Q: The target is a DUF3168 domain-containing protein from Nocardioidaceae, with this sequence: MTAQANVDAILTVLNAALSPRKAYDLDKVPSTRPPQYVEITLARRFGANLKRSASTGIVGYRLTVAAVSQTTVSSVRTDLEECRAALEFNRLSVGPAKTTPIQFETNDDADYGSGWFAEYMTFTFAIGA

The starting design is a 78-residue minibinder: MSAEMEELARLARLYAKQPPQRREPFRPSLREAANAVADLGVLPEEFSPEEAANIRLVFRENPDIGREYEARVRRARQ

Structure prediction before any mutation:
């Protein structure tokens, strides 16, 4: 199971929940950014939050979800709450594997510069590799 | 390269590609990835020159992450 397969499964879920707004892998955000959208990054986790790093086939992840908007702060918060509702406590299917229940970690402000409002949430989960 | 090193290098590269205004959401994952590498006792010099430059950029802009990294490397090398 590849890290990209995990990203694709997450994007499928988020795009269904957000439609017609869009979620993107961070490096796939269009060069002409939509006025309101979500971008994600998935990072592999190591260390104490996993039982053992030598445990065969189990990989921990942190998902970062950033909501971005040119219009209002409230539209950013709405998009994030919809993302959280679609993800938190759910187990996503990625091929033959399922994630652990996705856990919300934190929510914080982001400064994306003049004319853009942004906030992000992080989530954690694990899945068989 | 270890999986820890590969992930830190990947995240640092993504970080460096962003305009400075879009870098903040990377911090939680970068802190954890840097700590994982530091716990192996690996210094930035052990990465390729481009990777090391990206990692040093992360530490320059995020001194708290850099300080924790250095402390952990020191512990790992005892």

How does it sit on the target?

A: All structures and binding outcomes here are computed predictions, not laboratory measurements. The binder lays two helices across the target's strands and adjoining loops. On helix 1, E7 and R10 hydrogen-bond to the backbone of target R44 and L42, respectively, and L11 rests on target A43. On helix 2, R22, P25 and P28 lie along target Y112 and Y120, while E32 forms salt bridges with target R45 and R62. Both helices touch target F46.

Q: What does S29→D do in the binder's helix 2?

A: It is predicted to impair binding severely. Binder S29 only grazes target A43, R62 and T64, and with aspartate the binder cannot be placed reliably. An acid might seem to suit R62, but there may be too little room or water here for a charged group.

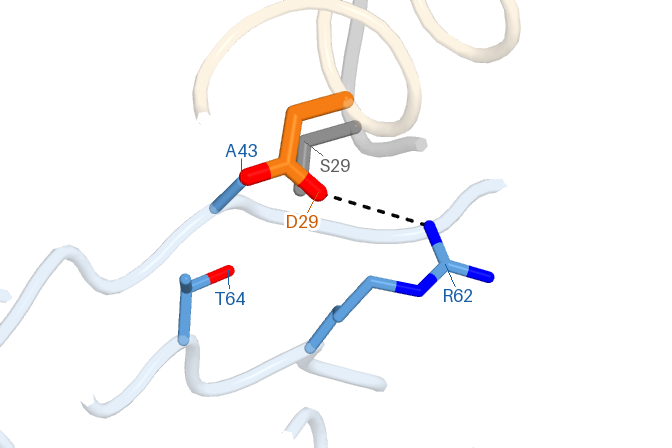
Binder S29→D, with the old side chain gray, the new one orange, and target A43, R62 and T64 blue. The close-ups each come from a single predicted structure, whose polar contacts are dashed; the text goes by what most predictions agree on, which may be fewer bonds.

Q: What about P25→W + S29→Y?

A: Predicted binding is far weaker. Binder P25 originally lies against target Y112 and Y120, a helical turn from S29. With aromatics at both positions, no dependable complex emerges. Crowding against the strands is plausible, though neither edit can be blamed alone.

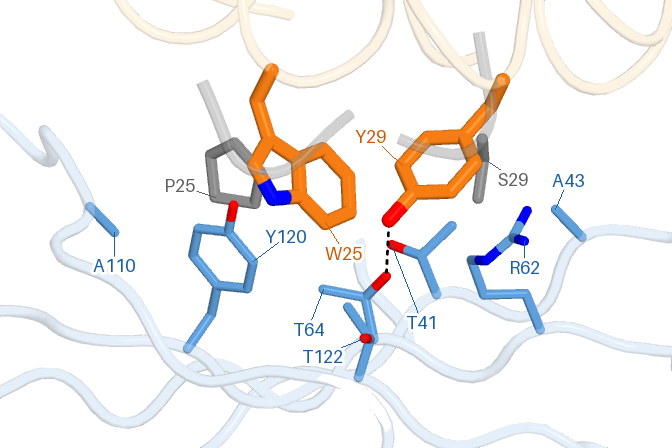
Binder P25→W + S29→Y among target T41, A43, R62, T64, A110, Y120 and T122.

Q: And E7→Y + P25→W?

A: This design also has much weaker predicted binding, and its placement is uncertain. Tyrosine removes the carboxylate with which binder E7 bonds to the backbone of target R44. That could be costly, but so could the tryptophan's bulk.

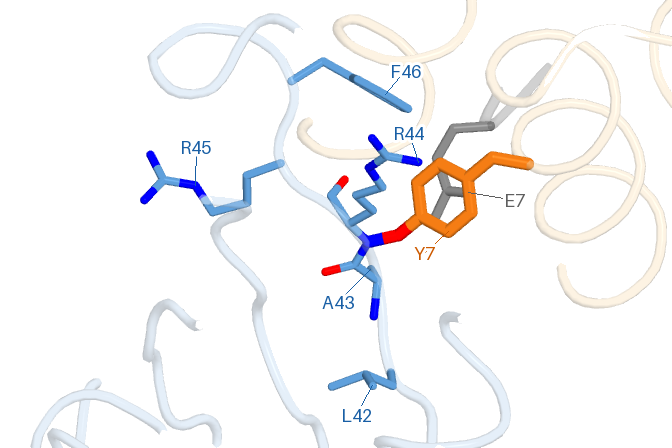
Binder E7→Y beside target L42 through F46.

Q: How does E7→Y + R22→I fare?

A: The pair is predicted to impair binding greatly, so the start remains the incumbent. Binder R22 touches target Y112 and forms a salt bridge with target E39, although it also sits near the positive target R33. Isoleucine removes that charge while tyrosine removes the E7 carboxylate. No trustworthy pose results, and the effects cannot be separated.

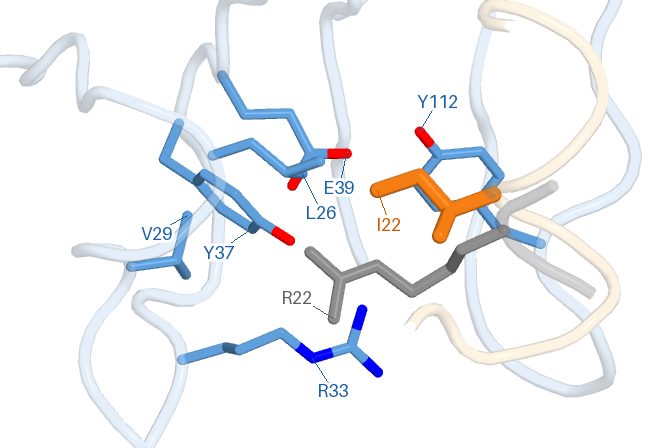
Binder R22→I, overlaid on the earlier design's pose, near target R33, E39 and Y112.

Q: What happens with P25→Q + P28→R?

A: Predicted binding is stronger, and this design becomes the incumbent. Binder Q25 keeps the proline's contact with target Y120 and trades Y112 for T64. Position 28 moves from target Y120 and T122 to R62 and T106.

Elsewhere, binder S29 gains a hydrogen bond to target R62, and binder Q21 shifts from target Y112 to D111. Binder A3 and Q18 let go of target F46 and L26. Proline lacks the backbone NH used in helical hydrogen bonds, so the replacements may let helix 2 settle better, but neither edit earns the credit alone.

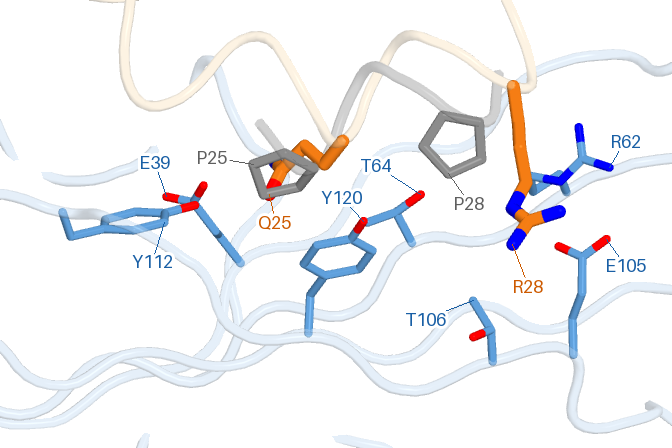
Binder P25→Q + P28→R with target R62, T64, T106, Y112 and Y120.

Q: On that background, what does E46→D do?

A: It leaves predicted binding essentially unchanged. Binder position 46 is in a loop, and neither acid makes lasting contact with the target. The edit is not kept.

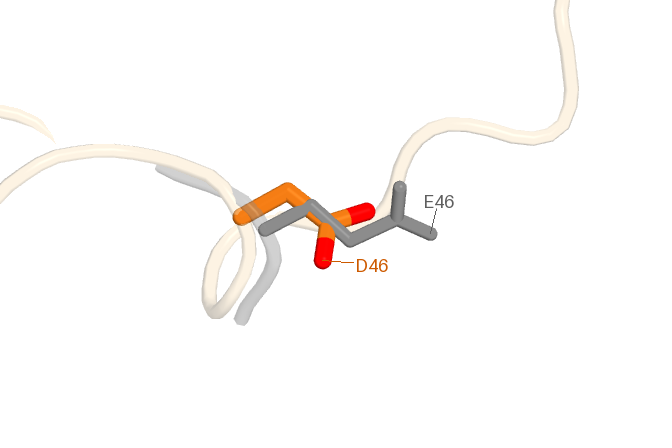
Binder E46→D, with no target residue close enough to draw.

Q: What about E7→V + Q21→Y?

A: Predicted binding becomes far weaker. Binder V7 still touches target R44 and F46, but its side chain cannot hydrogen-bond to the backbone. Binder Y21 lies against target Y112, whereas Q21 meets D111. Binder Q18 and R22 gain contact with target L26, and R22 with target E39. The lost hydrogen bond may outweigh these additions, though Y21 could share the blame.

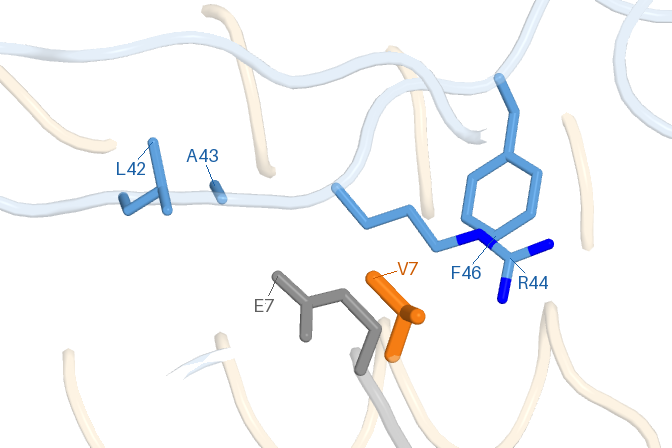
Binder E7→V with target L42, A43, R44 and F46.

Q: And L11→W + E32→Y?

A: These edits are predicted to impair binding sharply, leaving no credible pose. Binder L11 fits against the small target A43, where tryptophan may be too large. Tyrosine also lacks the charge that pairs binder E32 with target R45 and R62. Either change could account for the result.

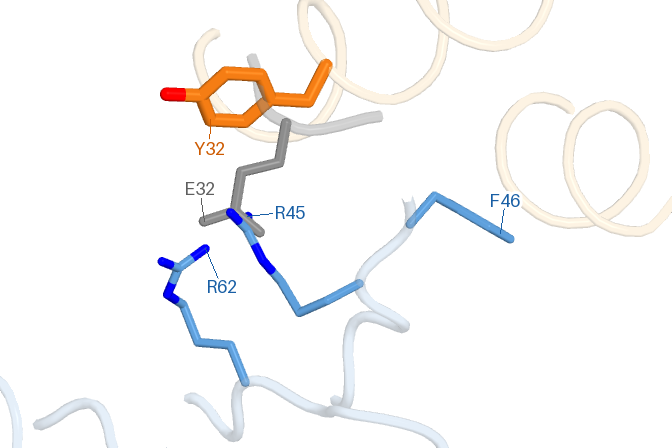
Binder E32→Y facing target R45, F46 and R62.

Q: What does R22→M do?

A: It is predicted to improve binding and joins Q25 and R28 in the incumbent. Methionine keeps the contact with target Y112, reaches target A118, and removes a positive charge from beside target R33. Binder Q18 also regains target L26. A flexible, nonpolar side chain probably fits this patch while relieving repulsion.

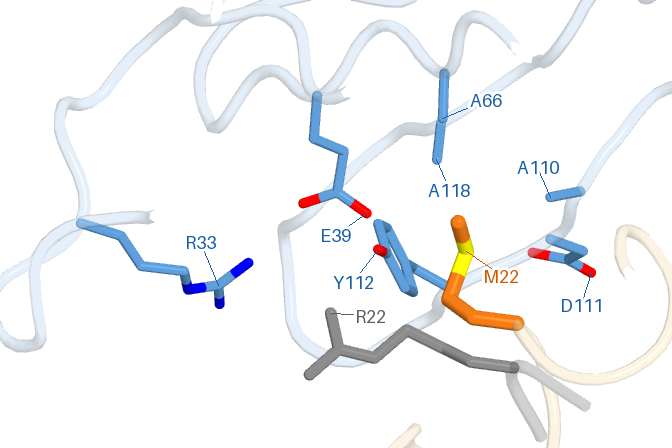
Binder R22→M amid target R33, E39, Y112 and A118.

Q: How about Q21→G + E24→H?

A: Predicted binding is stronger again, and both edits enter the incumbent. Binder Q21, which by now rests on target Y112, gives way to a glycine whose backbone hydrogen-bonds to that of target D111. Binder E24 only brushes target Y120, whereas H24 sits against A110 and Y120 and hydrogen-bonds to the backbone of target D109. Binder M22 gains contact with D111 too.

Glycine may allow a closer approach, and histidine removes an acid near an acidic stretch of the target. Their separate contributions are unknown.

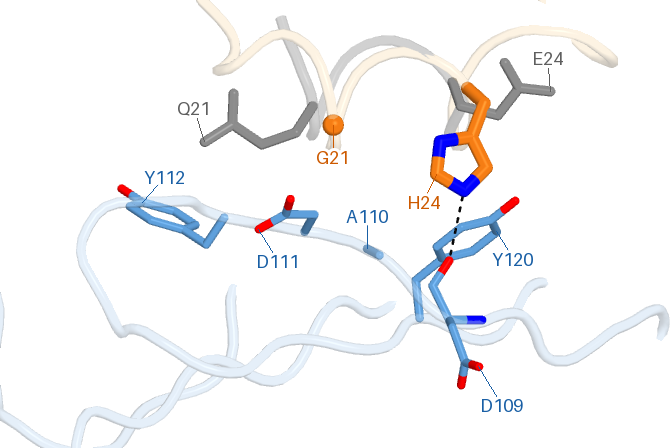
Binder Q21→G + E24→H alongside target D109, A110, D111, Y112 and Y120.

Q: What does E7→I do by itself?

A: It makes predicted binding much weaker. Isoleucine holds none of the glutamate's contacts with target R44 and F46, and binder R10 loses its hydrogen bond to the backbone of target L42. This suggests that E7 positions the neighboring part of helix 1 as well.

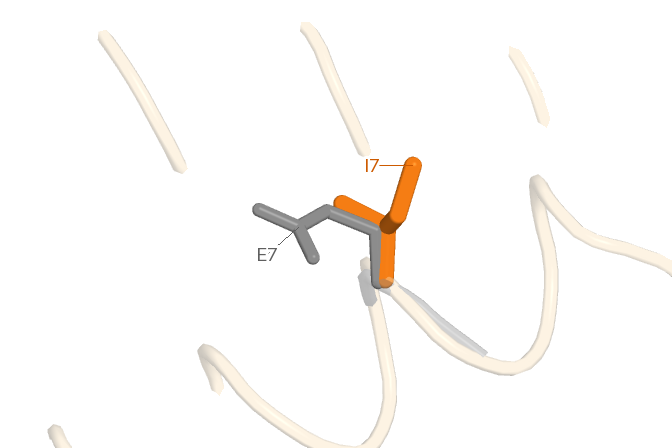
Binder E7→I, with the old binder overlaid on the new pose and no target residue near enough to draw.

Q: And M22→D?

A: Aspartate is predicted to impair binding heavily. In the incumbent, binder M22 nestles among target A110, D111, Y112 and A118. D22 still touches Y112 and hydrogen-bonds to it and to the D111 backbone, but brings negative charge near target E39. Binder G21 loses its bond to D111, and binder P19 parts from Y112. Repulsion and lost nonpolar contact probably outweigh the new bonds.

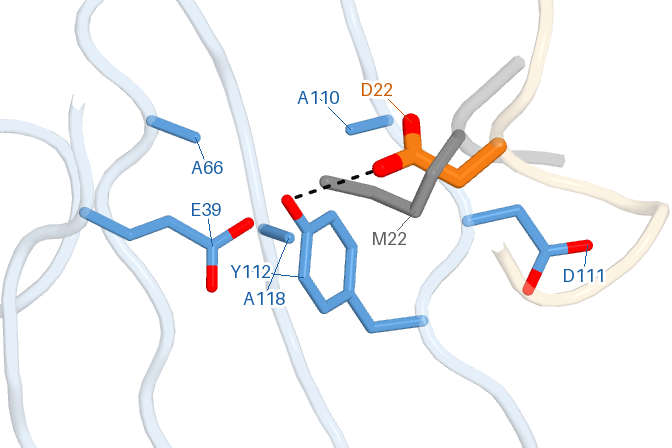
Binder M22→D with target E39, A66, A110, D111, Y112 and A118.

Q: What about E7→L?

A: Predicted binding is far weaker, with no reliable placement of the binder. Leucine suits helices well, so poor helix formation is an unlikely explanation. Like tyrosine, valine and isoleucine, it lacks the carboxylate that bonds to the backbone of target R44, which is the likelier cause.

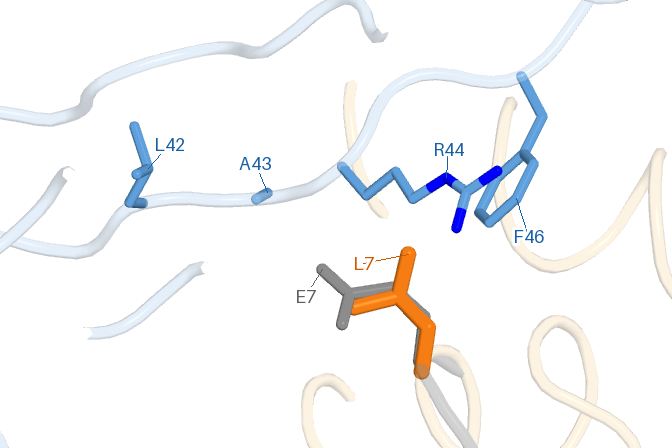
Binder E7→L, overlaid on the earlier design's pose, beside target L42, A43, R44 and F46.

Q: What comes of reversing a charge with R28→E?

A: Predicted binding stays about the same, and the incumbent keeps R28. The arginine lies along target R62 and T106, while glutamate merely skims R62. Those contacts seem dispensable, so the earlier gain from replacing the prolines probably does not depend on arginine itself.

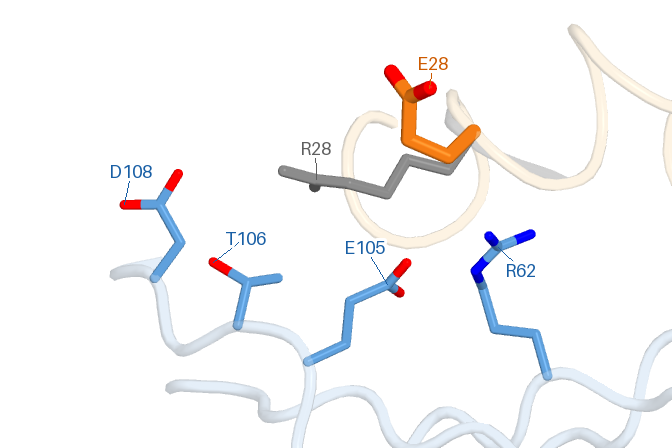
Binder R28→E near target R62, E105, T106 and D108.

Q: And A3→P?

A: There is little change in predicted binding, and the edit is not retained. Either residue makes only glancing contact with target R44 and F46. Proline is often tolerated in a helix's first turn, which may apply here.

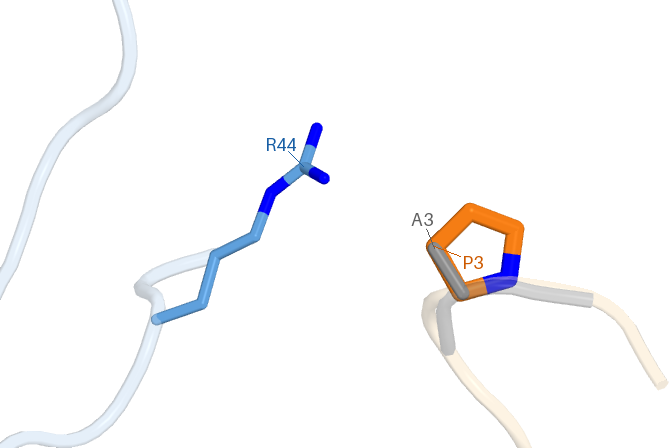
Binder A3→P next to target R44.

Q: How does Q25→R fare?

A: Predicted binding is roughly level, so Q25 stays. Arginine preserves the contacts with target T64 and Y120 and adds a salt bridge to target E39, while binder E32 gains a hydrogen bond to the backbone of target F46. The contacts do not explain why no benefit follows.

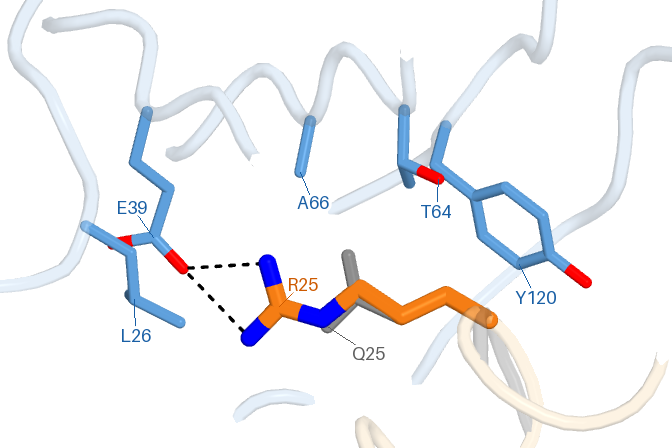
Binder Q25→R among target L26, E39, T64, A66 and Y120.

Q: What about L11→A + S29→A?

A: Together they are predicted to impair binding greatly, and the pose becomes uncertain. Alanine shortens the side chain that reaches target A43 from binder position 11, and removes the hydroxyl with which binder S29 can bond to target R62. Either loss may matter, and the incumbent stands.

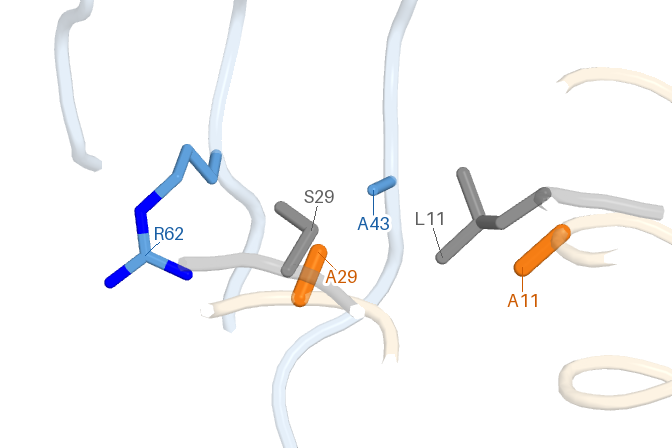
Binder L11→A + S29→A with target A43 and R62.

Q: Which design is best overall?

A: It is the one carrying Q21→G + R22→M + E24→H + P25→Q + P28→R. Its predicted binding is far stronger than the start's, and its interface is modelled with confidence.

Its sequence is: MSAEMEELARLARLYAKQPPGMRHQFRRSLREAANAVADLGVLPEEFSPEEAANIRLVFRENPDIGREYEARVRRARQ

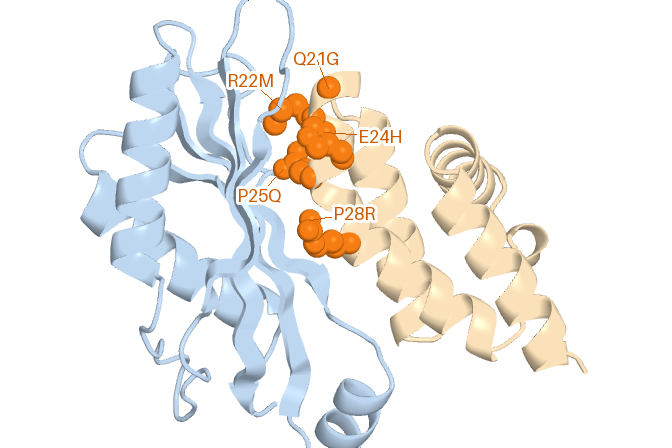
The whole final complex, with the target pale blue, the binder pale orange, and side chains that differ from the start as orange spheres.

Q: What does this target want from a binder?

A: The predictions favor hydrogen bonds to the target's backbone in two regions. In helix 1, E7 and R10 engage target R44 and L42, with the clearest evidence for keeping glutamate at 7. In helix 2, G21 and H24, supported as a pair, engage target D111 and D109. Between them, position 22 does best with flexible, nonpolar methionine, presumably because either charge meets a like charge in target R33 or E39.

They also favor replacing the prolines at binder 25 and 28 together, with glutamine or arginine acceptable at 25 and either charge at 28. It seems prudent to keep a small serine at 29 by target R62, a medium-sized leucine at 11 over target A43, and an acid at 32 by target R45 and R62, though that evidence comes mostly from paired edits. The choices to avoid are hydrophobic replacements at 7, charge at 22, aspartate at 29 and, less certainly, bulky aromatics facing the target's strands.